# Fitting a nanobody to a helical surface of maleate isomerase

A surface that mixes charged and nonpolar groups poses a chemical problem for a binder: covering the nonpolar groups is favourable, but taking water away from the charges beside them is costly. The site studied on maleate isomerase was of this kind, with arginine, lysine and acidic residues lying among valine, leucine and methionine on helices and adjoining loops.

The target had the sequence: METEIPALLRAREAILSDRFTFHASRMRMKNVSKEELERMDDDSLRCAVELSDAAVEVQAYACLVAIMSRGMGYHKVSQQRLHDATVTNGLPTPIVSSAGALVDSLHTIGAKKVSIICPYMKPLTRMVVDYIESEGIEVQDFMALEIPNNLDVAAQDPNAPAELWKKLDVTGIDAIVASACVQMPSLPAIENIEKASGIPTISAAVATTYEILKTLNLEPVAPGGGFLLSGK

The starting nanobody (VHH) had the sequence: QVQLQESGGGLVQPGGSLRLSCAASGDTSRISLMGWYRQSPGKQRELVATISSDGTTDHVYSVKGRFTISRENAKNAWYLQMNSLKPEDTGVYYCHAVLKGGEESWGQGTQVTVSS

Structure prediction before any mutation:
């Protein structure tokens, strides 16, 4: 979130007059476990309150797996919980989640069948696949890169998805998700994949940027964001 | 504090119907969102439906057209009408509330079994 979403919005500033400030608060997690993910999700309430103290106009919750680990459809509940915390703090703030943004963006482009690249181990990738399918979107194929360390995920080659998608079964799909993780860099590859495949391509970061712009009542256009952020 | 109690679970044949009830007590004015979750054996718990304080409902794809969440304000009660039940709907159904401040409250669960 801290690199690609700001990069998209800064690129937008080159073609439109809106200007953005970025504020971050972090949740702590040392080990990926169900108990740690639930504790991290509860800690998201603290983050939402702290960010609302800065009077931000929108907040984004960027950890898909913390949300998806709470069960199918949980992004709707998470967004309500975080919003309620900001209301109680006296500074009501709209909430976007990367899990909700990914699913909602696929619906927005009319995608009913997708293929997905994830940096995660196979069990966690299966959880992501199942979550997307619970929202009525068929997953044709998926790739689990099995990168166990978040720092190694963030250090991946941002152009690698432009080669990795070629290993996916893309028969009859409506969109490529490259990737389903905000921390995995993919932004330089988005338009290259679209040009080579002819298939709309999104990432969790692109989807989250789209929902941020919509929530702010701004035109959902950003250079480098592919079909979703093209303005049509 | 908000306490939630489910009722209405049971055994039903495929194609049948059940109505689950959730009674809320305590400081129910704090409730911002009510929901139903279910957990099938060996599977992750999943959201089924929500209803917000303004009456807006949302249903997950797998139950749209078959299940309906509703509320009865005079009784502090919420319902899940489940029609056209399938064996895959088998599981423990939990009533869930989001409270002001982002807190959660859960019921104890009621078993729904869809079997011939």
């Amino acid at each position: 979130m801290e690199t690609e979403i700001p990069a998209l919005l800064r690129a937008r500033e080159a073609i439109l007059s809106d200007r953005f400030t970025f504020h971050a608060s972090r949740m702590r997690m040392k080990n990926v476990s169900k108990e740690e993910l639930e504790r991290m999700d509860d800690d998201s309430l603290r983050c939402a309150v702290e960010l609302s103290d800065a009077a931000v106009e929108v907040q984004a919750y960027a950890c898909l797996v913390a949300i998806m680990s709470r069960g199918m459809g949980y992004h709707k509940v998470s967004q309500q919980r975080l919003h309620d915390a900001t209301v109680t703090n006296g500074l009501p703030t709209p909430i976007v989640s990367s899990a909700g943004a990914l699913v909602d963006s696929l619906h927005t482009i009319g995608a009913k069948k997708v293929s997905i690249i994830c940096p995660y181990m196979k069990p966690l990738t299966r959880m992501v696949v199942d979550y997307i399918e619970s929202e009525g979107i068929e997953v044709q194929d998926f790739m689990a890169l099995e990168i166990p360390n978040n720092l190694d995920v963030a250090a991946q080659d941002p152009n690698a998805p432009a080669e990795l998608w070629k290993k996916l079964d893309v028969t009859g799909i409506d969109a490529i998700v490259a990737s389903a993780c905000v921390q995995m860099p993919s932004l330089p590859a988005i338009e290259n994949i679209e040009k080579a495949s002819g298939i709309p391509t999104i990432s969790a970061a692109v989807a989250t940027t789209y929902e941020i712009l919509k929530t702010l009542n701004l035109e959902p256009v950003a250079p480098g964001g592919g079909f979703l952020l093209s303005g049509k | 504090q908000v306490q939630l109690q489910e009722s209405g679970g049971g055994l039903v044949q495929p194609g049948g119907s059940l109505r689950l009830s959730c009674a809320a007590s305590g400081d129910t004015s704090r409730i911002s969102l009510m929901g139903w979750y279910r957990q099938s054996p060996g599977k992750q718990r999943e959201l089924v439906a929500t209803i917000s304080s303004d009456g807006t409902t949302d249903h997950v794809y797998s139950v749209k057209g078959r299940f309906t969440i509703s509320r009865e304000n005079a009784k502090n009660a919420w319902y899940l009408q489940m029609n056209s039940l399938k064996p895959e709907d088998t599981g423990v159904y939990y009533c869930h509330a989001v409270l002001k401040g982002g807190e959660e409250s859960w019921g104890q669960g009621t078993q729904v079994t869809v079997s011939s």

Residues were numbered sequentially along each chain, not by an antibody convention. All structures and effects on binding came from calculation rather than experiment. Each mutant was made from, and compared with, the best design so far, called the incumbent.

## CDR3 and the target's Arg81

The first mutant changed Glu104 to Met in the binder's CDR3 loop, and the predicted effect was positive. The glutamate had formed salt bridges with the target's Arg70 and Arg81, but had also lain near the like charge of target Asp42. Methionine gave up the salt bridges while still resting against Arg81, and a backbone hydrogen bond from binder Gly101 to target Thr88 disappeared. Relief of repulsion, with a long side chain still covering the arginine, may have outweighed these losses. This mutant became the incumbent.

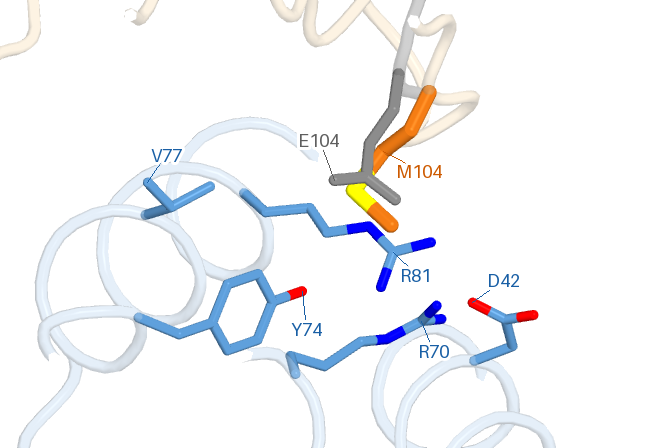
Glu104 to Met, with the old side chain in gray, the new one in orange and target residues Asp42, Arg70, Tyr74, Val77 and Arg81 in blue. In every panel, a dashed line is a polar contact in that particular model; the text goes by what most predictions agree on, which may be fewer bonds.

Changing Met104 to Ser had a strongly negative predicted effect. No reliable bound arrangement emerged, so the new contacts were unknown, although serine was probably too short to cover the target's Arg81 as methionine had.

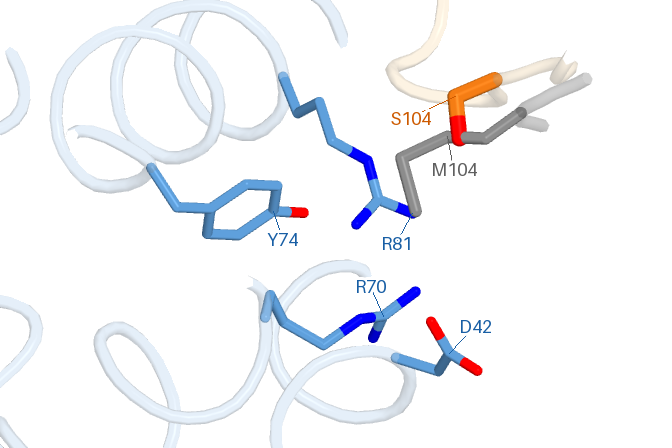
Met104 to Ser, with target Asp42, Arg70, Tyr74 and Arg81.

For Gly102 to Trp, in the same loop, the predicted effect was also large and negative. The glycine backbone had been hydrogen-bonded to target Arg81, whereas the mutant could not be placed with confidence. A bulky indole may have crowded the interface or altered the shape of the loop.

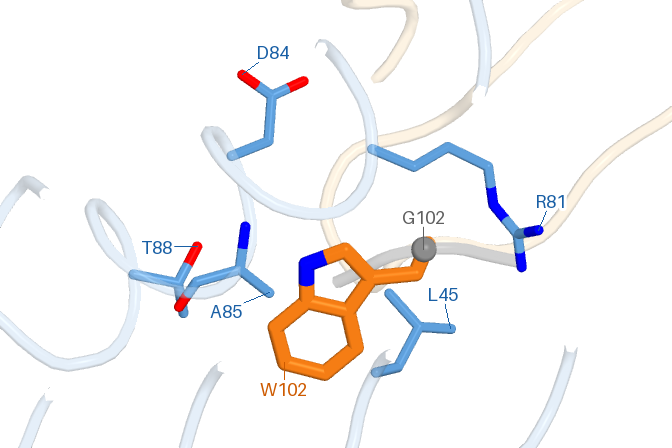
Gly102 to Trp, with target Leu45, Arg81, Asp84, Ala85 and Thr88.

The CDR3 substitution Val98 to Tyr gave a sharply negative prediction. Valine had lain against target Arg81, and a much larger aromatic ring plausibly did not fit there, but the modelled complex was too uncertain to show this.

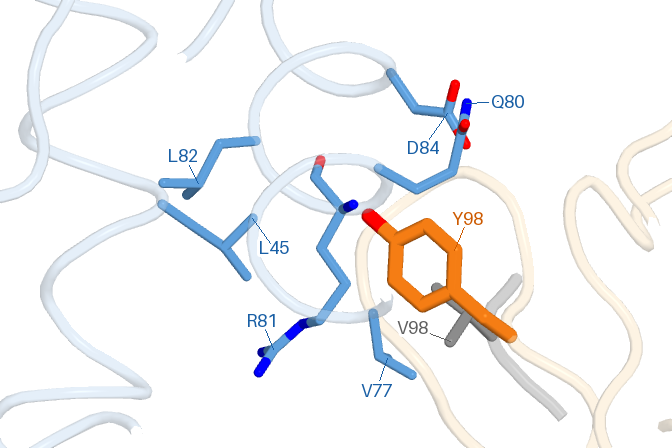
Val98 to Tyr, with target residues including Val77, Gln80 and Arg81.

## CDR1 and the target's Asp84

In CDR1, Ser32 to Gly had a positive predicted effect. The serine's hydrogen bond to target Asp84 was lost, and glycine made no persistent contact in its place. Binder Asp58 also ceased to pack against target Lys76, though their salt bridge remained. These losses did not explain the gain, which may have come from glycine's greater backbone freedom. Gly32 was carried forward with Met104.

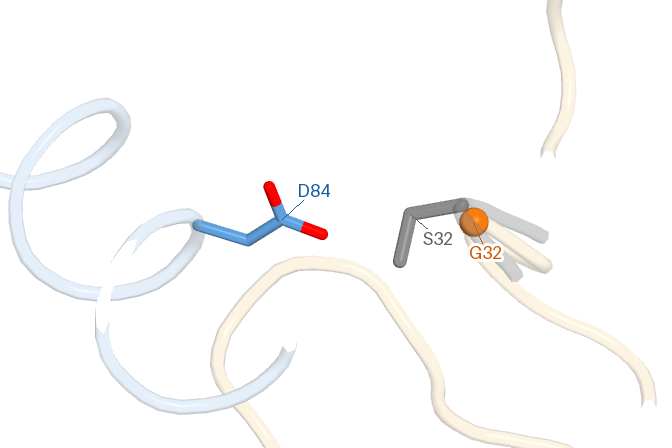
Ser32 to Gly, with target Asp84.

## CDR3 and the charged patch around Arg81

On this new incumbent, the predicted effect of Met104 to Leu was negative. Leucine kept the contact with target Arg81, while binder Tyr37 and Asp58 gained packing against target Val77 and Lys76, respectively. However, binder Arg45 now lay close to the like charge of target Arg70. The branched side chain may have shifted the fit enough for repulsion to outweigh the added contacts.

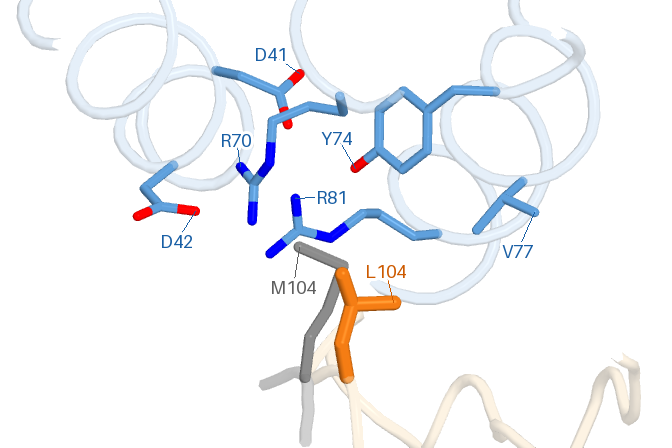
Met104 to Leu, with target residues including Arg70, Tyr74, Val77 and Arg81.

Gly102 to Lys produced a large negative effect in the prediction. Where the glycine backbone had bonded to target Arg81, no dependable interface could now be modelled. Both added bulk and a positive charge near the arginine were possible causes, though only bulk was shared with tryptophan.

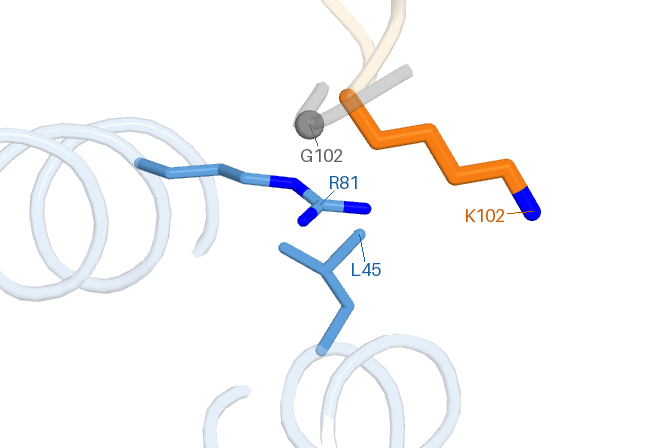
Gly102 to Lys, with target Leu45 and Arg81.

With Met104 to Asp, the predicted effect was strongly negative. Aspartate only grazed target Arg81. Binder Arg45 also lost its hydrogen bond to the backbone of target Arg70, and binder Leu47 its contact with target Lys76. The short carboxylate probably brought negative charge back near target Asp42 without the reach that had let glutamate pair with the arginines.

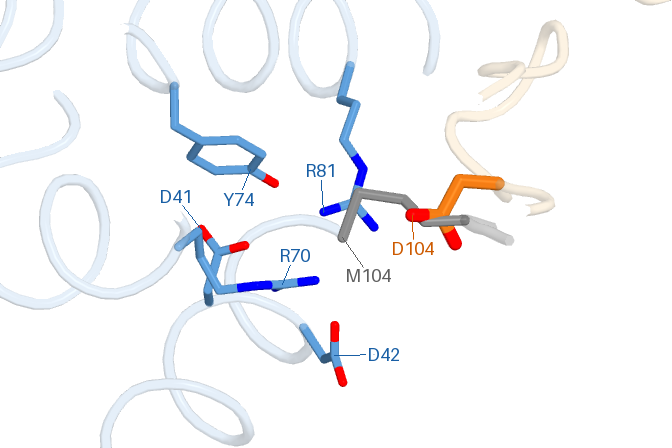
Met104 to Asp, with target Asp41, Asp42, Arg70, Tyr74 and Arg81.

A large negative predicted effect also followed Met104 to Thr. The calculation settled on no trustworthy complex, but short, polar threonine seemed as unlikely as serine to replace methionine's contact with target Arg81.

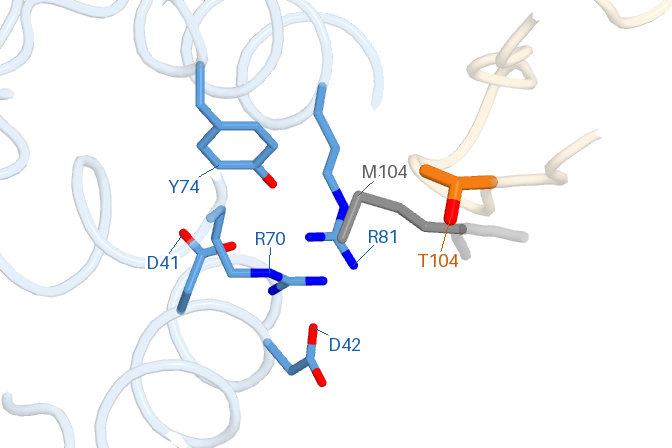
Met104 to Thr, with target Asp41, Asp42, Arg70, Tyr74 and Arg81.

The prediction for Val98 to Gln was markedly negative. The binder's position became uncertain, leaving no contacts to interpret. A longer, polar side chain was presumably a poor substitute for valine's compact hydrocarbon surface against target Arg81.

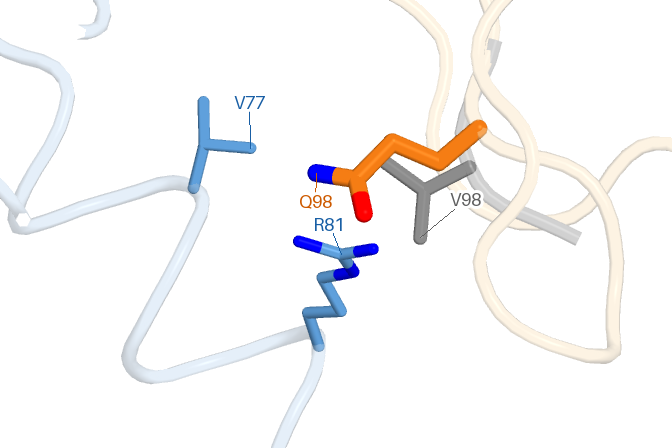
Val98 to Gln, with target Val77 and Arg81.

## CDR2 and the target's Lys76

The predicted effect of Asp58 to Pro, in CDR2, was positive. The salt bridge to target Lys76 gave way to packing against the same residue. Elsewhere, binder Ser52 came into contact with target Gln80, and binder Met104 with target Arg70. Exposed salt bridges often contribute little because water competes for both charges, so the proline ring may have gained more from the lysine's hydrocarbon stem, or helped by stiffening the backbone. Pro58 joined Gly32 and Met104 in the incumbent.

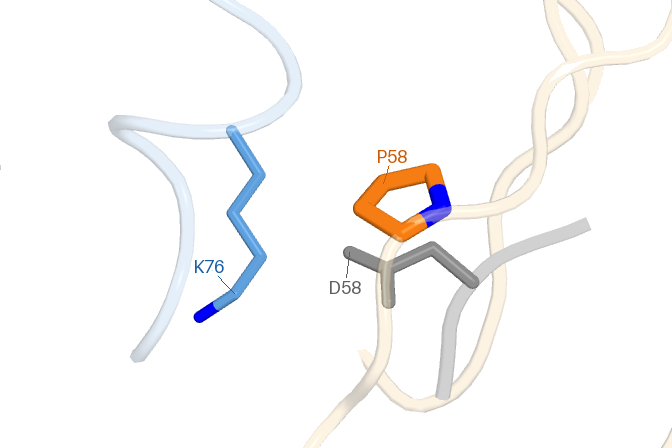
Asp58 to Pro, with target Lys76.

## CDR3 near the target's Asp42 and Leu45

Met104 to Leu was tried again with Pro58 present, and its predicted effect was now strongly negative. Methionine had rested against target Arg70, Tyr74 and Arg81, whereas leucine merely brushed target Asp42 and Leu45. Binder Tyr61 also lost contact with target Gly136. As leucine fell short in both backgrounds, hydrophobicity alone appeared insufficient, and methionine's length and flexibility probably mattered.

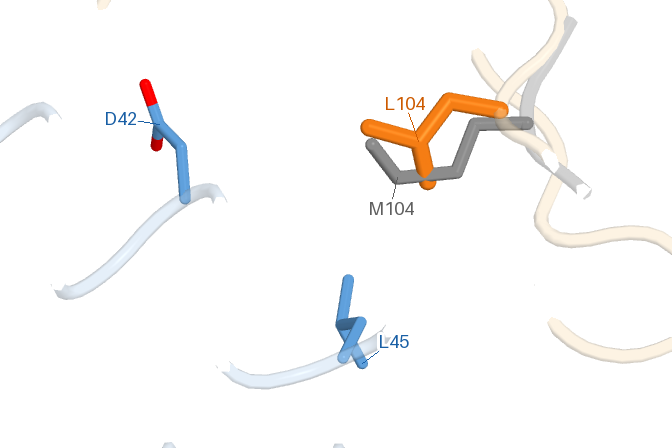
Met104 to Leu, with the old binder superposed on the new pose beside target Asp42 and Leu45.

For Gly102 to Asn, the computed effect was large and negative. Asparagine preserved the backbone hydrogen bond to target Arg81, added one to the backbone of target Asp42 and touched target Leu45, so the contacts did not account for the result. Together with tryptophan and lysine, it suggested that the loop depended on glycine's small size or unusual backbone angles.

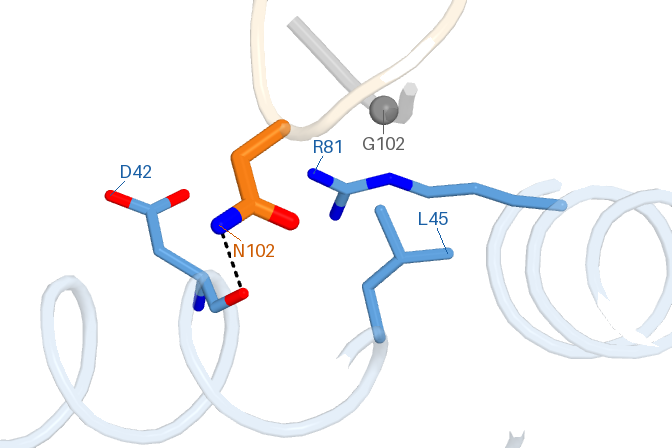
Gly102 to Asn, with the old binder superposed on the new pose beside target Asp42, Leu45 and Arg81.

Val98 to Ile had a strongly negative predicted effect. Although isoleucine is only a methylene group larger, the mutant yielded no credible bound structure. Every replacement tried here was bigger than valine, which pointed to limited room against target Arg81.

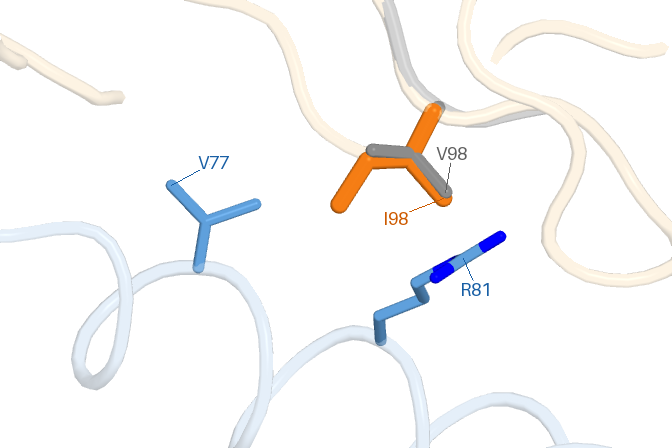
Val98 to Ile, with the mutant superposed on the earlier design's pose beside target Val77 and Arg81.

## The CDR2 edge of the interface

Changing His59 to Gln in CDR2 gave a large negative predicted effect. Histidine had made only glancing contact with target Lys76. The mutant sat differently on the target, with glutamine just reaching target Val77. Such faint contacts explained little, and the histidine may instead have supported the binder's local structure.

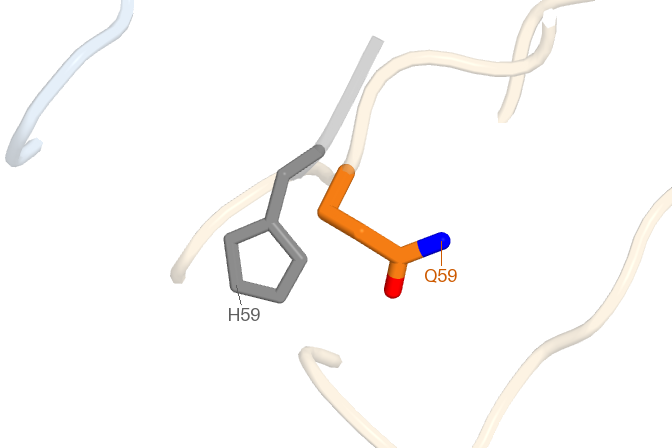
His59 to Gln, with the old binder superposed on the new pose.

## The interface as a whole

The best design combined Ser32 to Gly, Asp58 to Pro and Glu104 to Met. Relative to the starting nanobody, the predicted effect was strongly positive, and the interface was modelled with confidence.

Its sequence was: QVQLQESGGGLVQPGGSLRLSCAASGDTSRIGLMGWYRQSPGKQRELVATISSDGTTPHVYSVKGRFTISRENAKNAWYLQMNSLKPEDTGVYYCHAVLKGGEMSWGQGTQVTVSS

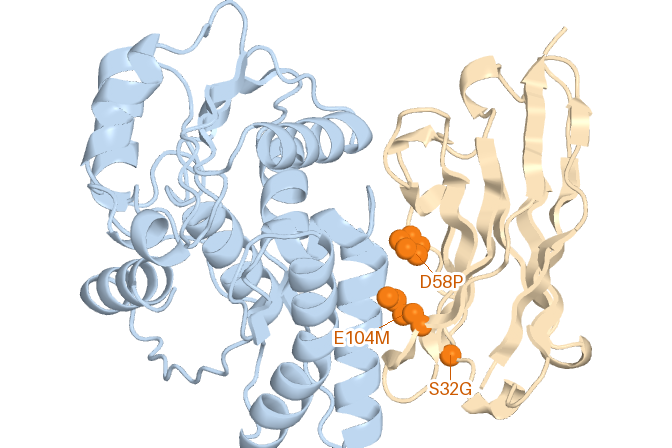
The final complex, with the target in pale blue, the binder in pale orange and the side chains that differ from the start as orange spheres.

Much of the modelled interface rested on residues that were never varied, so their preferences remained untested. In the binder's framework, Arg45 and Leu47 formed backbone-to-backbone hydrogen bonds with target Met72, Glu46 lay against that methionine, and Leu47 covered target Gly73, Lys76 and Val77. Binder Gln44 met target Met127, and binder Tyr61 met target Glu135 and Gly136. From the binder's loops, Leu33, Thr50 and Ser52 together covered target Val77 and Gln80.

At the varied positions, the predictions favoured close, uncharged packing against the target's basic residues over the original salt bridges. The preferred binder had a long, unbranched methionine at 104 against target Arg70, Tyr74 and Arg81, a compact valine at 98 against Arg81, and proline at 58 against target Lys76. It also had glycine at 102, bonded through its backbone to Arg81, along with glycine at 32 and histidine at 59. The predictions argued against short, branched or acidic side chains at 104, larger ones at 98, adding a side chain at 102, and glutamine at 59.